User: Which surface of Cts1E, an ImpE family type VI secretion protein from Enterobacterales, does this nanobody cover?

Target: MLTTNRLRELLSAYTWDELQDMFSHKLKKRPADRDARGMLATLWCVEGKWDKALIQADILRTTDEGESRDGELLKNLILSEMVREKVLAGERVVSTLDGASVEWMDRLQQANTAAAKGDEKEADRLRGEAFDLASITPGEGEKAGKFNWIADGDGRLGPVCEFICAGGYRWVPFEQIQSLKTRAPANLTDLLWLPAVITVAQRSWHGYLPARYPVIENATLACKLGDETHWNPQTELLTTGSGRKMWITDTQDFSVMEMGELEFSGGVEHG

Starting nanobody: QVQLQESGGGLVQPGGSLRLSCAASGTRQFMLYMGWYRQAPGKERELVASIFSRNKTFYAESVEGRFTISRDNVKNTLYLQMNSLKPEDTAMYYCRDFNGMSWGQGTQVTVSS

Predicted complex (target, then binder):
């Protein structure tokens, strides 16, 4: 299994193309090598080549043995990411964690759909209204410190937490989150989808946080690996991100990889 | 790219008032998340006030009731109205645009007794 330390060693010795060739060659010699296949699938995921990644992940899934579900998990993460790309493009309606409607999130989805249709003025109107209606999200964490609000730096999301669980890709408003726990990435897949446990309405869900924004054409390798973030102004109210996914608070900004654990205090008391 | 320039600092007596401005240029976006920060000599930079969205504002406990953060979306300018100034408010004041991850150069506020 590829670890983050192993990846750093490989990238110090090989170019990206050399790594892909190396694992492709290993599979030609040993087609049943699950570690090499998992690596190749993950390298395609870094590139955002979902069709190629899905082929490798499906082969892993059909050859899962015993209690191992590594292939099934990777396939589900890839499929969820493909849905996520369509949701953020405004081409597909997103599910919430428990199916409940949230008015400002519905309006934000309508803003993203309007943007996809080329109606920038309507999209910005709806986005501004959605953000104005969203509740504040005070909280704290050992690494994050105390804050009055948290949001995604990407305006397609703002006060939305993206989450992948059983059943696929979800939007969870930060205002519903009681706690969120992560661990440091241990392998290459964790650099793309970070294991997390989220508590909403006193119930915990196990799943994954996307660690990157959707891969765009012509993204640099640094962005694809989550080492950098590039901000792309689109409209008056919309800036989108490429590369490392960033959450922002009024006291600091951080990637989801740096977050650790967050506890939310449930909203601002008005004096 | 957002470029930020603070102004309005200066020397003022305790109990006085100042209005800081942060002009943003080089972008057509409205800034949705912004804040004012300060750094006194020998201390870490700290939050003074922030805006989440167009209508939600927050203040450090030490300035609540005395300072008001606001913005003018037409002029693309962020303001900090500082009333009832105390010597403890002496610091370099910075604005930040979170969507651009930009800091201004700072403007000095000195409250001397």
């Amino acid at each position: 299994m590829l670890t983050t330390n192993r990846l750093r060693e490989l990238l110090s010795a090989y170019t990206w193309d050399e790594l892909q060739d190396m694992f492709s060659h290993k599979l030609k010699k040993r087609p049943a090598d699950r570690d090499a296949r998992g690596m190749l699938a993950t390298l395609w995921c870094v590139e955002g080549k979902w069709d190629k990644a899905l082929i490798q992940a499906d082969i892993l899934r059909t050859t899962d043995e015993g209690e191992s579900r590594d292939g099934e998990l990777l396939k589900n993460l890839i499929l969820s990411e493909m849905v996520r790309e369509k949701v953020l493009a405004g081409e597909r309606v997103v599910s919430t964690l428990d199916g409940a409607s949230v008015e400002w999130m519905d309006r934000l989805q309508q803003a993203n759909t309007a943007a996809a249709k080329g109606d920038e003025k309507e999209a910005d109107r709806l986005r501004g209204e959605a953000f104005d209606l969203a509740s504040i999200t005070p909280g704290e964490g050992e690494k994050a410190g105390k804050f009055n609000w948290i949001a995604d730096g990407d305006g397609r999301l703002g006060p939305v937490c993206e989450f992948i669980c059983a059943g696929g890709y979800r939007w969870v408003p930060f205002e519903q989150i009681q706690s969120l726990k992560t661990r440091a990435p241990a392998n290459l897949t964790d650099l793309l989808w970070l294991p997390a446990v989220i508590t909403v309405a006193q119930r915990s869900w196990h799943g994954y946080l996307p660690a990157r924004y959707p891969v765009i054409e012509n993204a640099t390798l640094a962005c694809k690996l989550g080492d950098e973030t590039h901000w792309n102004p689109q409209t008056e109210l919309l800036t989108t991100g490429s590369g490392r996914k960033m959450w922002i608070t009024d006291t600091q900004d951080f990637s989801v990889m740096e977050m650790g654990e967050l506890e939310f205090s449930g909203g601002v008391e008005h004096g | 790219q957002v470029q930020l320039q603070e102004s309005g600092g200066g020397l003022v007596q305790p109990g006085g008032s100042l209005r800081l401005s942060c002009a943003a240029s080089g972008t057509r976006q409205f800034m949705l998340y912004m804040g004012w920060y300060r750094q006194a000599p020998g201390k870490e930079r700290e939050l003074v006030a922030s805006i989440f969205s167009r209508n939600k504002t927050f203040y450090a406990e030490s300035v609540e009731g005395r300072f008001t953060i606001s913005r003018d979306n037409v002029k693309n300018t962020l303001y900090l109205q500082m009333n009832s100034l105390k010597p403890e408010d002496t610091a370099m004041y910075y604005c930040r645009d979170f969507n651009g991850m930009s800091w201004g150069q700072g403007t000095q506020v000195t409250v001397s007794s």

Expert: It covers a hydrophobic patch formed by the target's Phe131, Ile136, Trp149, Leu237 and Ile248, along with the acidic Asp132, Glu236, Asp250 and Asp253. All structures and outcomes here are computed predictions, and none comes from an experiment.

Numbering is sequential along each chain, so residues mentioned up to 113 are the binder's and higher ones the target's. Each round changes the parent, the best design so far.

User: Asn99 in CDR3 only grazes Gly153, Trp231 and Thr239. Does the Asn99 to Val variant bind more or less avidly than the parent?

Expert: About equally, by prediction, so the parent stays. Valine rests against Thr239, apparently adding little.

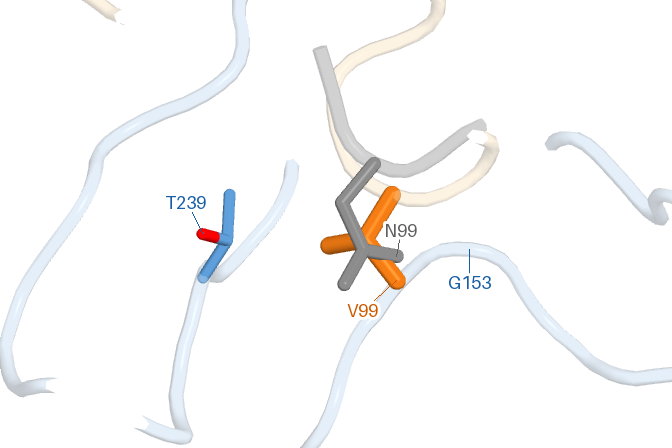
Asn99 to Val, with the old side chain gray, the new one orange, and target Gly153 and Thr239 blue. Throughout, dashed lines are the polar contacts of just the one model drawn; the description keeps to bonds found in a majority of the models.

User: Leu32 in CDR1 lies against Phe131 and Leu237. Is Leu32 to Phe harmful or helpful?

Expert: Helpful, the predictions suggest, and this becomes the parent. Phenylalanine keeps both contacts and reaches Gly128, probably filling more of this hydrophobic surface.

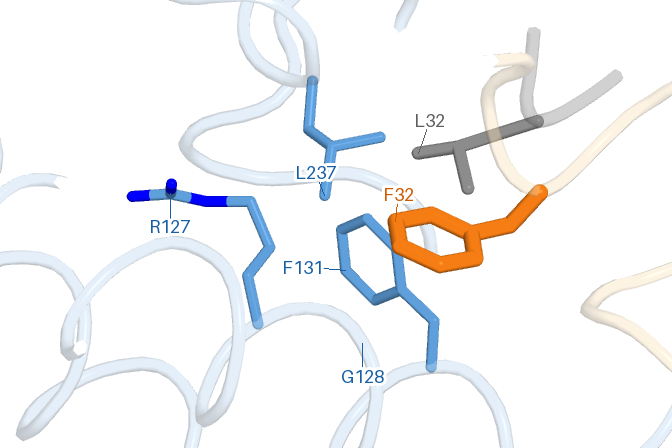
Leu32 to Phe, beside target Gly128, Phe131 and Leu237.

User: Gly100 in CDR3 brushes Thr239. How does Gly100 to Tyr alter the interaction?

Expert: The modelled interaction is diminished. Tyrosine only skims Trp231, so the loop may give up glycine's flexibility for little return.

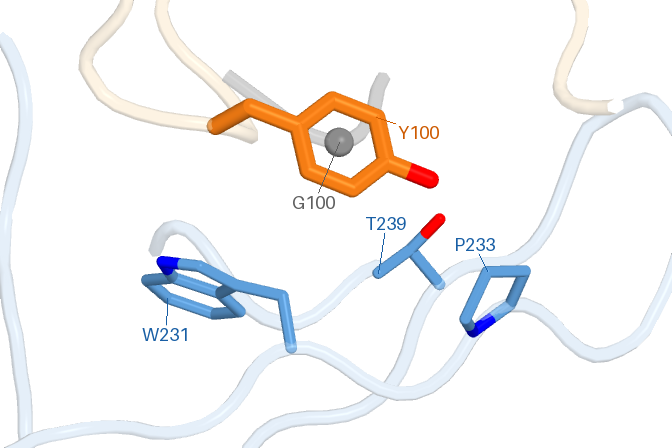
Gly100 to Tyr, near target Trp231 and Thr239.

User: Arg54 in CDR2 touches Gly128 and holds Asp132 through a salt bridge and a backbone hydrogen bond. Does Arg54 to Tyr raise, lower or preserve binding?

Expert: It lowers predicted binding sharply. Tyrosine still touches Asp132 and keeps the backbone bond, which points to the lost charge pairing as the main cost.

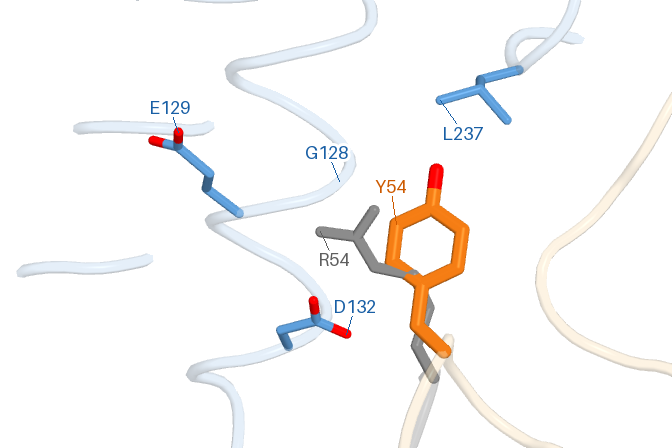
Arg54 to Tyr, with target Gly128 and Asp132.

User: Asn99 now hydrogen-bonds to Thr239 and the Glu236 backbone. Does Asn99 to Asp sacrifice binding strength?

Expert: Yes, computed strength falls. Aspartate keeps the Thr239 bond but loses the other. Since neutral valine is tolerated in the starting design, the trouble may be a negative charge near Glu236.

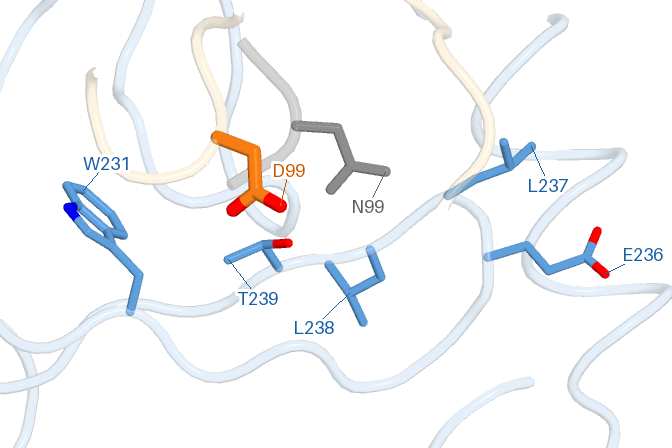
Asn99 to Asp, beside target Glu236 and Thr239.

User: Phe52 in CDR2 covers Ala134, Ser135, Ile136 and Trp149. How does Phe52 to Leu affect recognition?

Expert: Predicted recognition suffers. Leucine retains only Ile136 and Trp149, and nearby Arg54 loses its Gly128 contact and its backbone bond to Asp132. Whether these losses cause the decline is unclear.

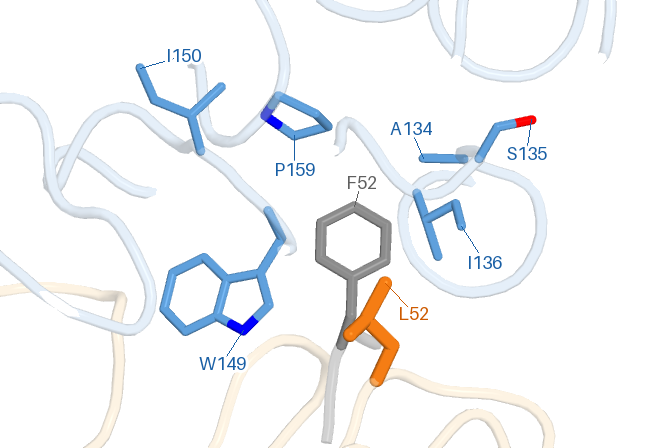
Phe52 to Leu, with target Ala134, Ser135, Ile136 and Trp149.

User: Ser50 in CDR2 hydrogen-bonds to Trp149 and Asp250. Does the Ser50 to Asp variant bind more or less avidly?

Expert: Far less avidly, by prediction. Both bonds disappear, and the new carboxylate sits against Asp250, where like charges probably repel.

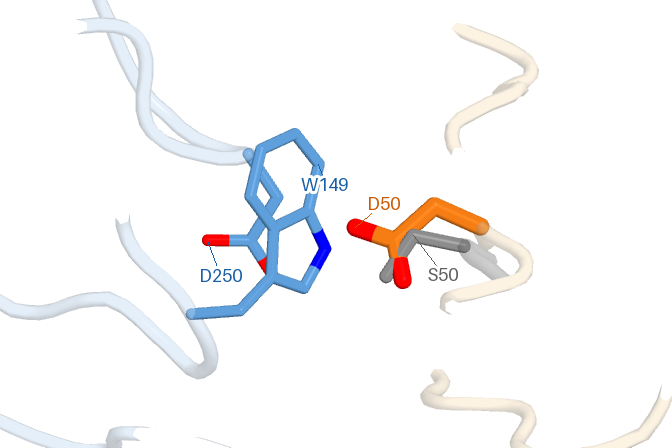
Ser50 to Asp, beside target Trp149 and Asp250.

User: Phe32 spans Gly128, Phe131 and Leu237. Is Phe32 to Val harmful or helpful?

Expert: Harmful, as modelled. Valine reaches only Phe131. With leucine also trailing phenylalanine, this site seems to reward a large hydrophobic side chain.

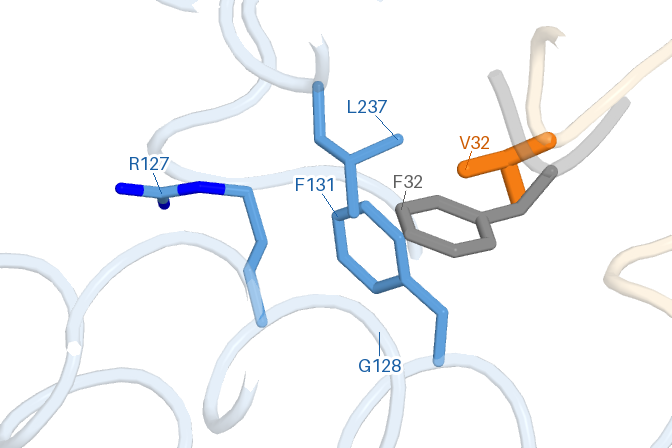
Phe32 to Val, with target Gly128, Phe131 and Leu237.

User: Met31 in CDR1 lightly touches Phe131, Gly155 and Leu237. How does Met31 to Ile alter the interaction?

Expert: The predicted interaction weakens. Isoleucine makes no lasting target contact. Its branching may suit the loop poorly, but such faint contacts explain little.

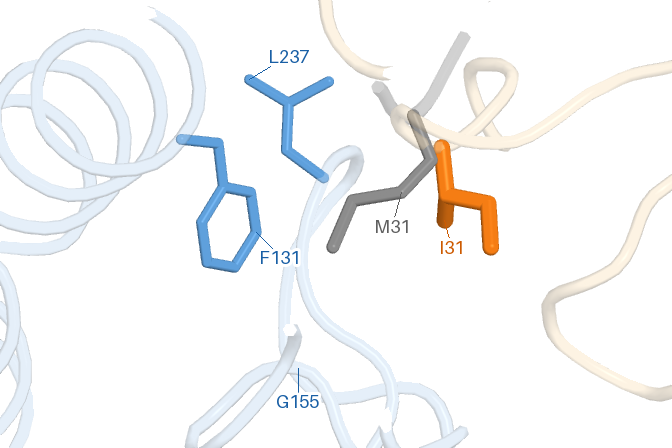
Met31 to Ile, near target Phe131, Gly155 and Leu237.

User: Tyr33 in CDR1 rests on Trp149 and Ala151. Does Tyr33 to His raise, lower or preserve binding?

Expert: It roughly preserves predicted binding, and the parent keeps tyrosine. Histidine loses Ala151 but still meets Trp149, while Ser53 gains hydrogen bonds to the target backbone that may compensate.

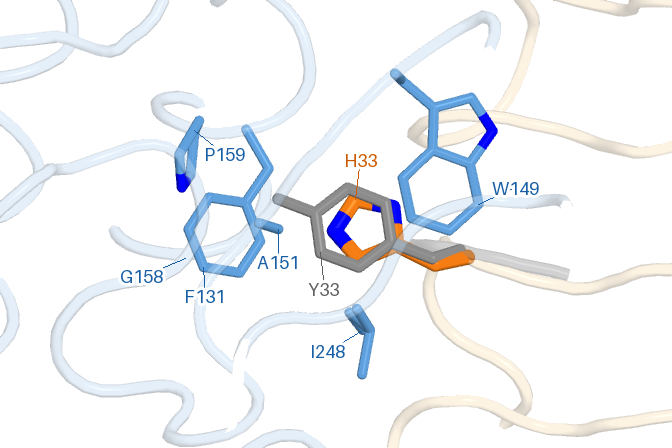
Tyr33 to His, beside target Trp149 and Ala151.

User: Back at Phe52, which lies across Ala134 through Ile136 and Trp149, does Phe52 to Arg sacrifice strength?

Expert: Yes, a great deal of predicted strength. Arginine touches Trp149 and bonds to the Ala134 backbone, but leaves Ser135 and Ile136. Burying a charge in this largely hydrophobic spot is probably costly.

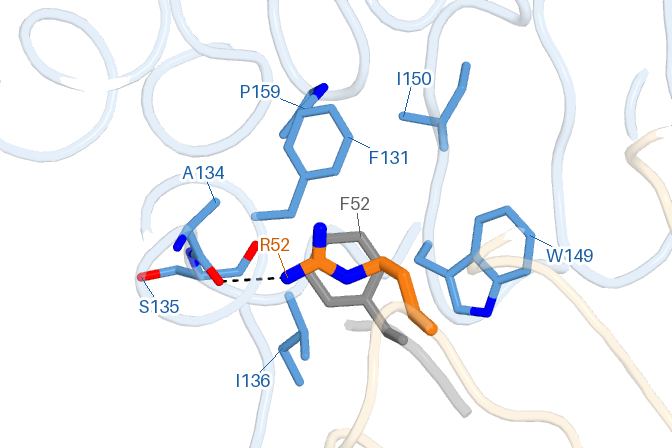
Phe52 to Arg, with target Ala134, Ile136 and Trp149.

User: Ser53 in CDR2 has only glancing contact with Phe131 and Asp132. What does Ser53 to Arg do to recognition?

Expert: Modelled recognition suffers. Arginine forms a salt bridge with Asp132, but Arg54 loses its backbone bond to that residue, and Ser50 its bond to Trp149. The bulkier side chain may unsettle its neighbours.

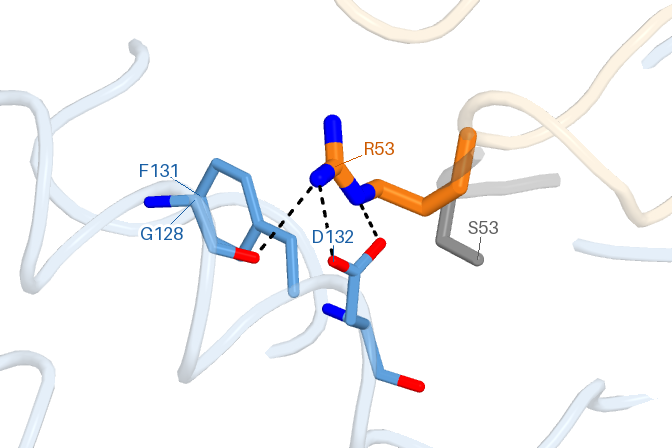
Ser53 to Arg, beside target Phe131 and Asp132.

User: Thr27 in CDR1 just reaches Glu236. Does the Thr27 to Ile variant bind more or less avidly?

Expert: Less avidly, as computed. Isoleucine meets Pro233, while Phe52 loses Ser135 and Ile136. A gain at the rim may shift the binder away from better packing elsewhere.

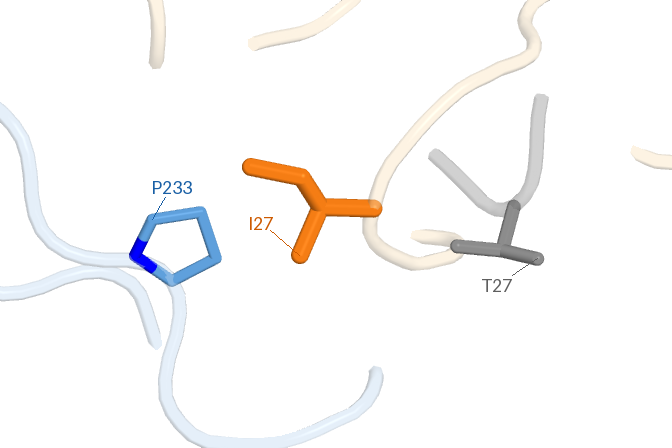
Thr27 to Ile near target Pro233, with the parent laid onto the new pose.

User: Phe58 in CDR2 sits against Ile136, Asn148 and Trp149. Is Phe58 to Glu harmful or helpful?

Expert: Very harmful, by prediction. The variant cannot be placed reliably on the target, so its contacts are unknown. Swapping a ring for a charge plausibly removes a hydrophobic anchor.

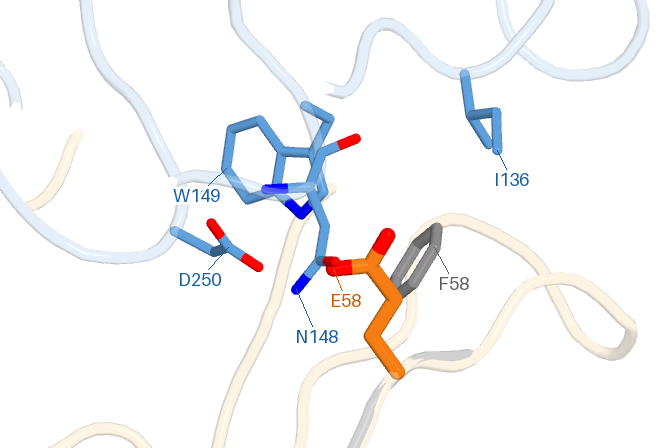
Phe58 to Glu, laid onto the parent's pose, with target Ile136, Asn148 and Trp149.

User: Phe52 still contacts Ala134, Ser135, Ile136 and Trp149. How does Phe52 to Val alter the interaction?

Expert: The predicted interaction is essentially unaltered, so the parent stays. Valine keeps only Trp149, while Ser53 gains a hydrogen bond to Asp132. Valine touches less than leucine yet fares better, so contact area alone cannot explain this position.

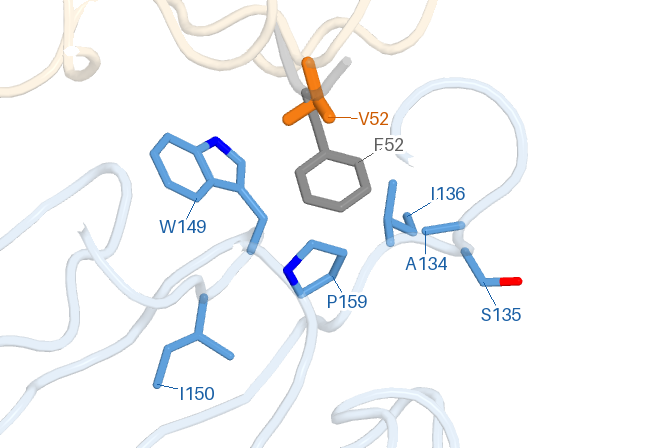
Phe52 to Val, with target Ala134, Ser135, Ile136 and Trp149.

User: Phe98 in CDR3 leans on Trp149 and Ile248. Does Phe98 to Trp raise, lower or preserve binding?

Expert: It raises predicted binding, and this becomes the parent. Tryptophan keeps both contacts, adds Phe131, Ala151 and Gly158, and hydrogen-bonds to the Asp152 backbone. Its larger ring and NH donor probably outweigh the hydrogen bonds that Arg54 and Lys56 lose at Asp132.

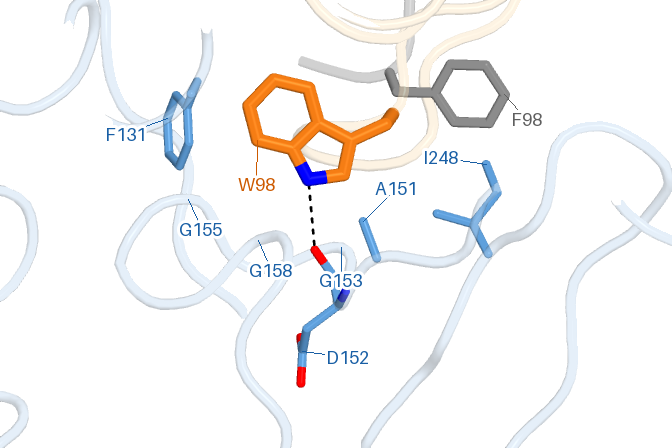
Phe98 to Trp, among target Phe131, Ala151, Asp152, Gly158 and Ile248.

User: Which design is best overall?

Expert: The one carrying the substitutions Leu32 to Phe and Phe98 to Trp. It is predicted to bind far better than the starting nanobody, with a confidently modelled interface.

Final nanobody: QVQLQESGGGLVQPGGSLRLSCAASGTRQFMFYMGWYRQAPGKERELVASIFSRNKTFYAESVEGRFTISRDNVKNTLYLQMNSLKPEDTAMYYCRDWNGMSWGQGTQVTVSS

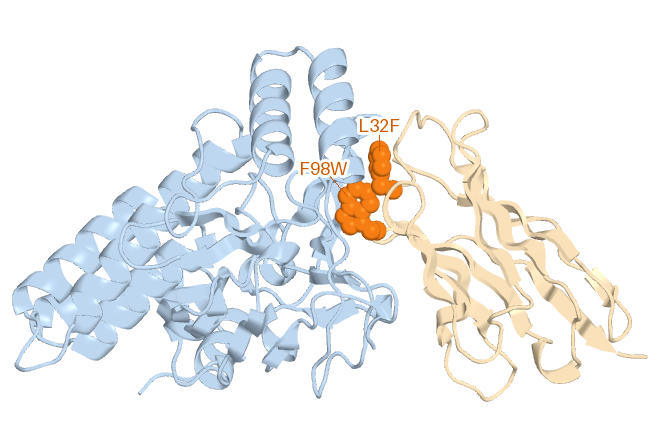
The final complex, with the target pale blue, the binder pale orange, and binder Phe32 and Trp98 as orange spheres.

User: What does this target want from a binder?

Expert: The predictions favor aromatic side chains over its hydrophobic patch: Phe32 against Phe131, Phe58 against Ile136 and Trp149, and Trp98 combining broad packing with a bond to the target backbone. Position 33 accepts tyrosine or histidine. Position 52 accepts phenylalanine or valine, though leucine does worse.

The target's acidic residues suit polar partners, with small, neutral Ser50 bonding to Asp250 and Arg96 pairing with Asp253, although no round tests Arg96. Arginine is strongly favored over tyrosine at 54 in the earlier parent, but it is no longer among the final design's contacts.

The predictions argue against acids at 50, 58 and 99, arginine at 52 or 53, a smaller side chain at 32, isoleucine at 27 or 31, and tyrosine in place of Gly100.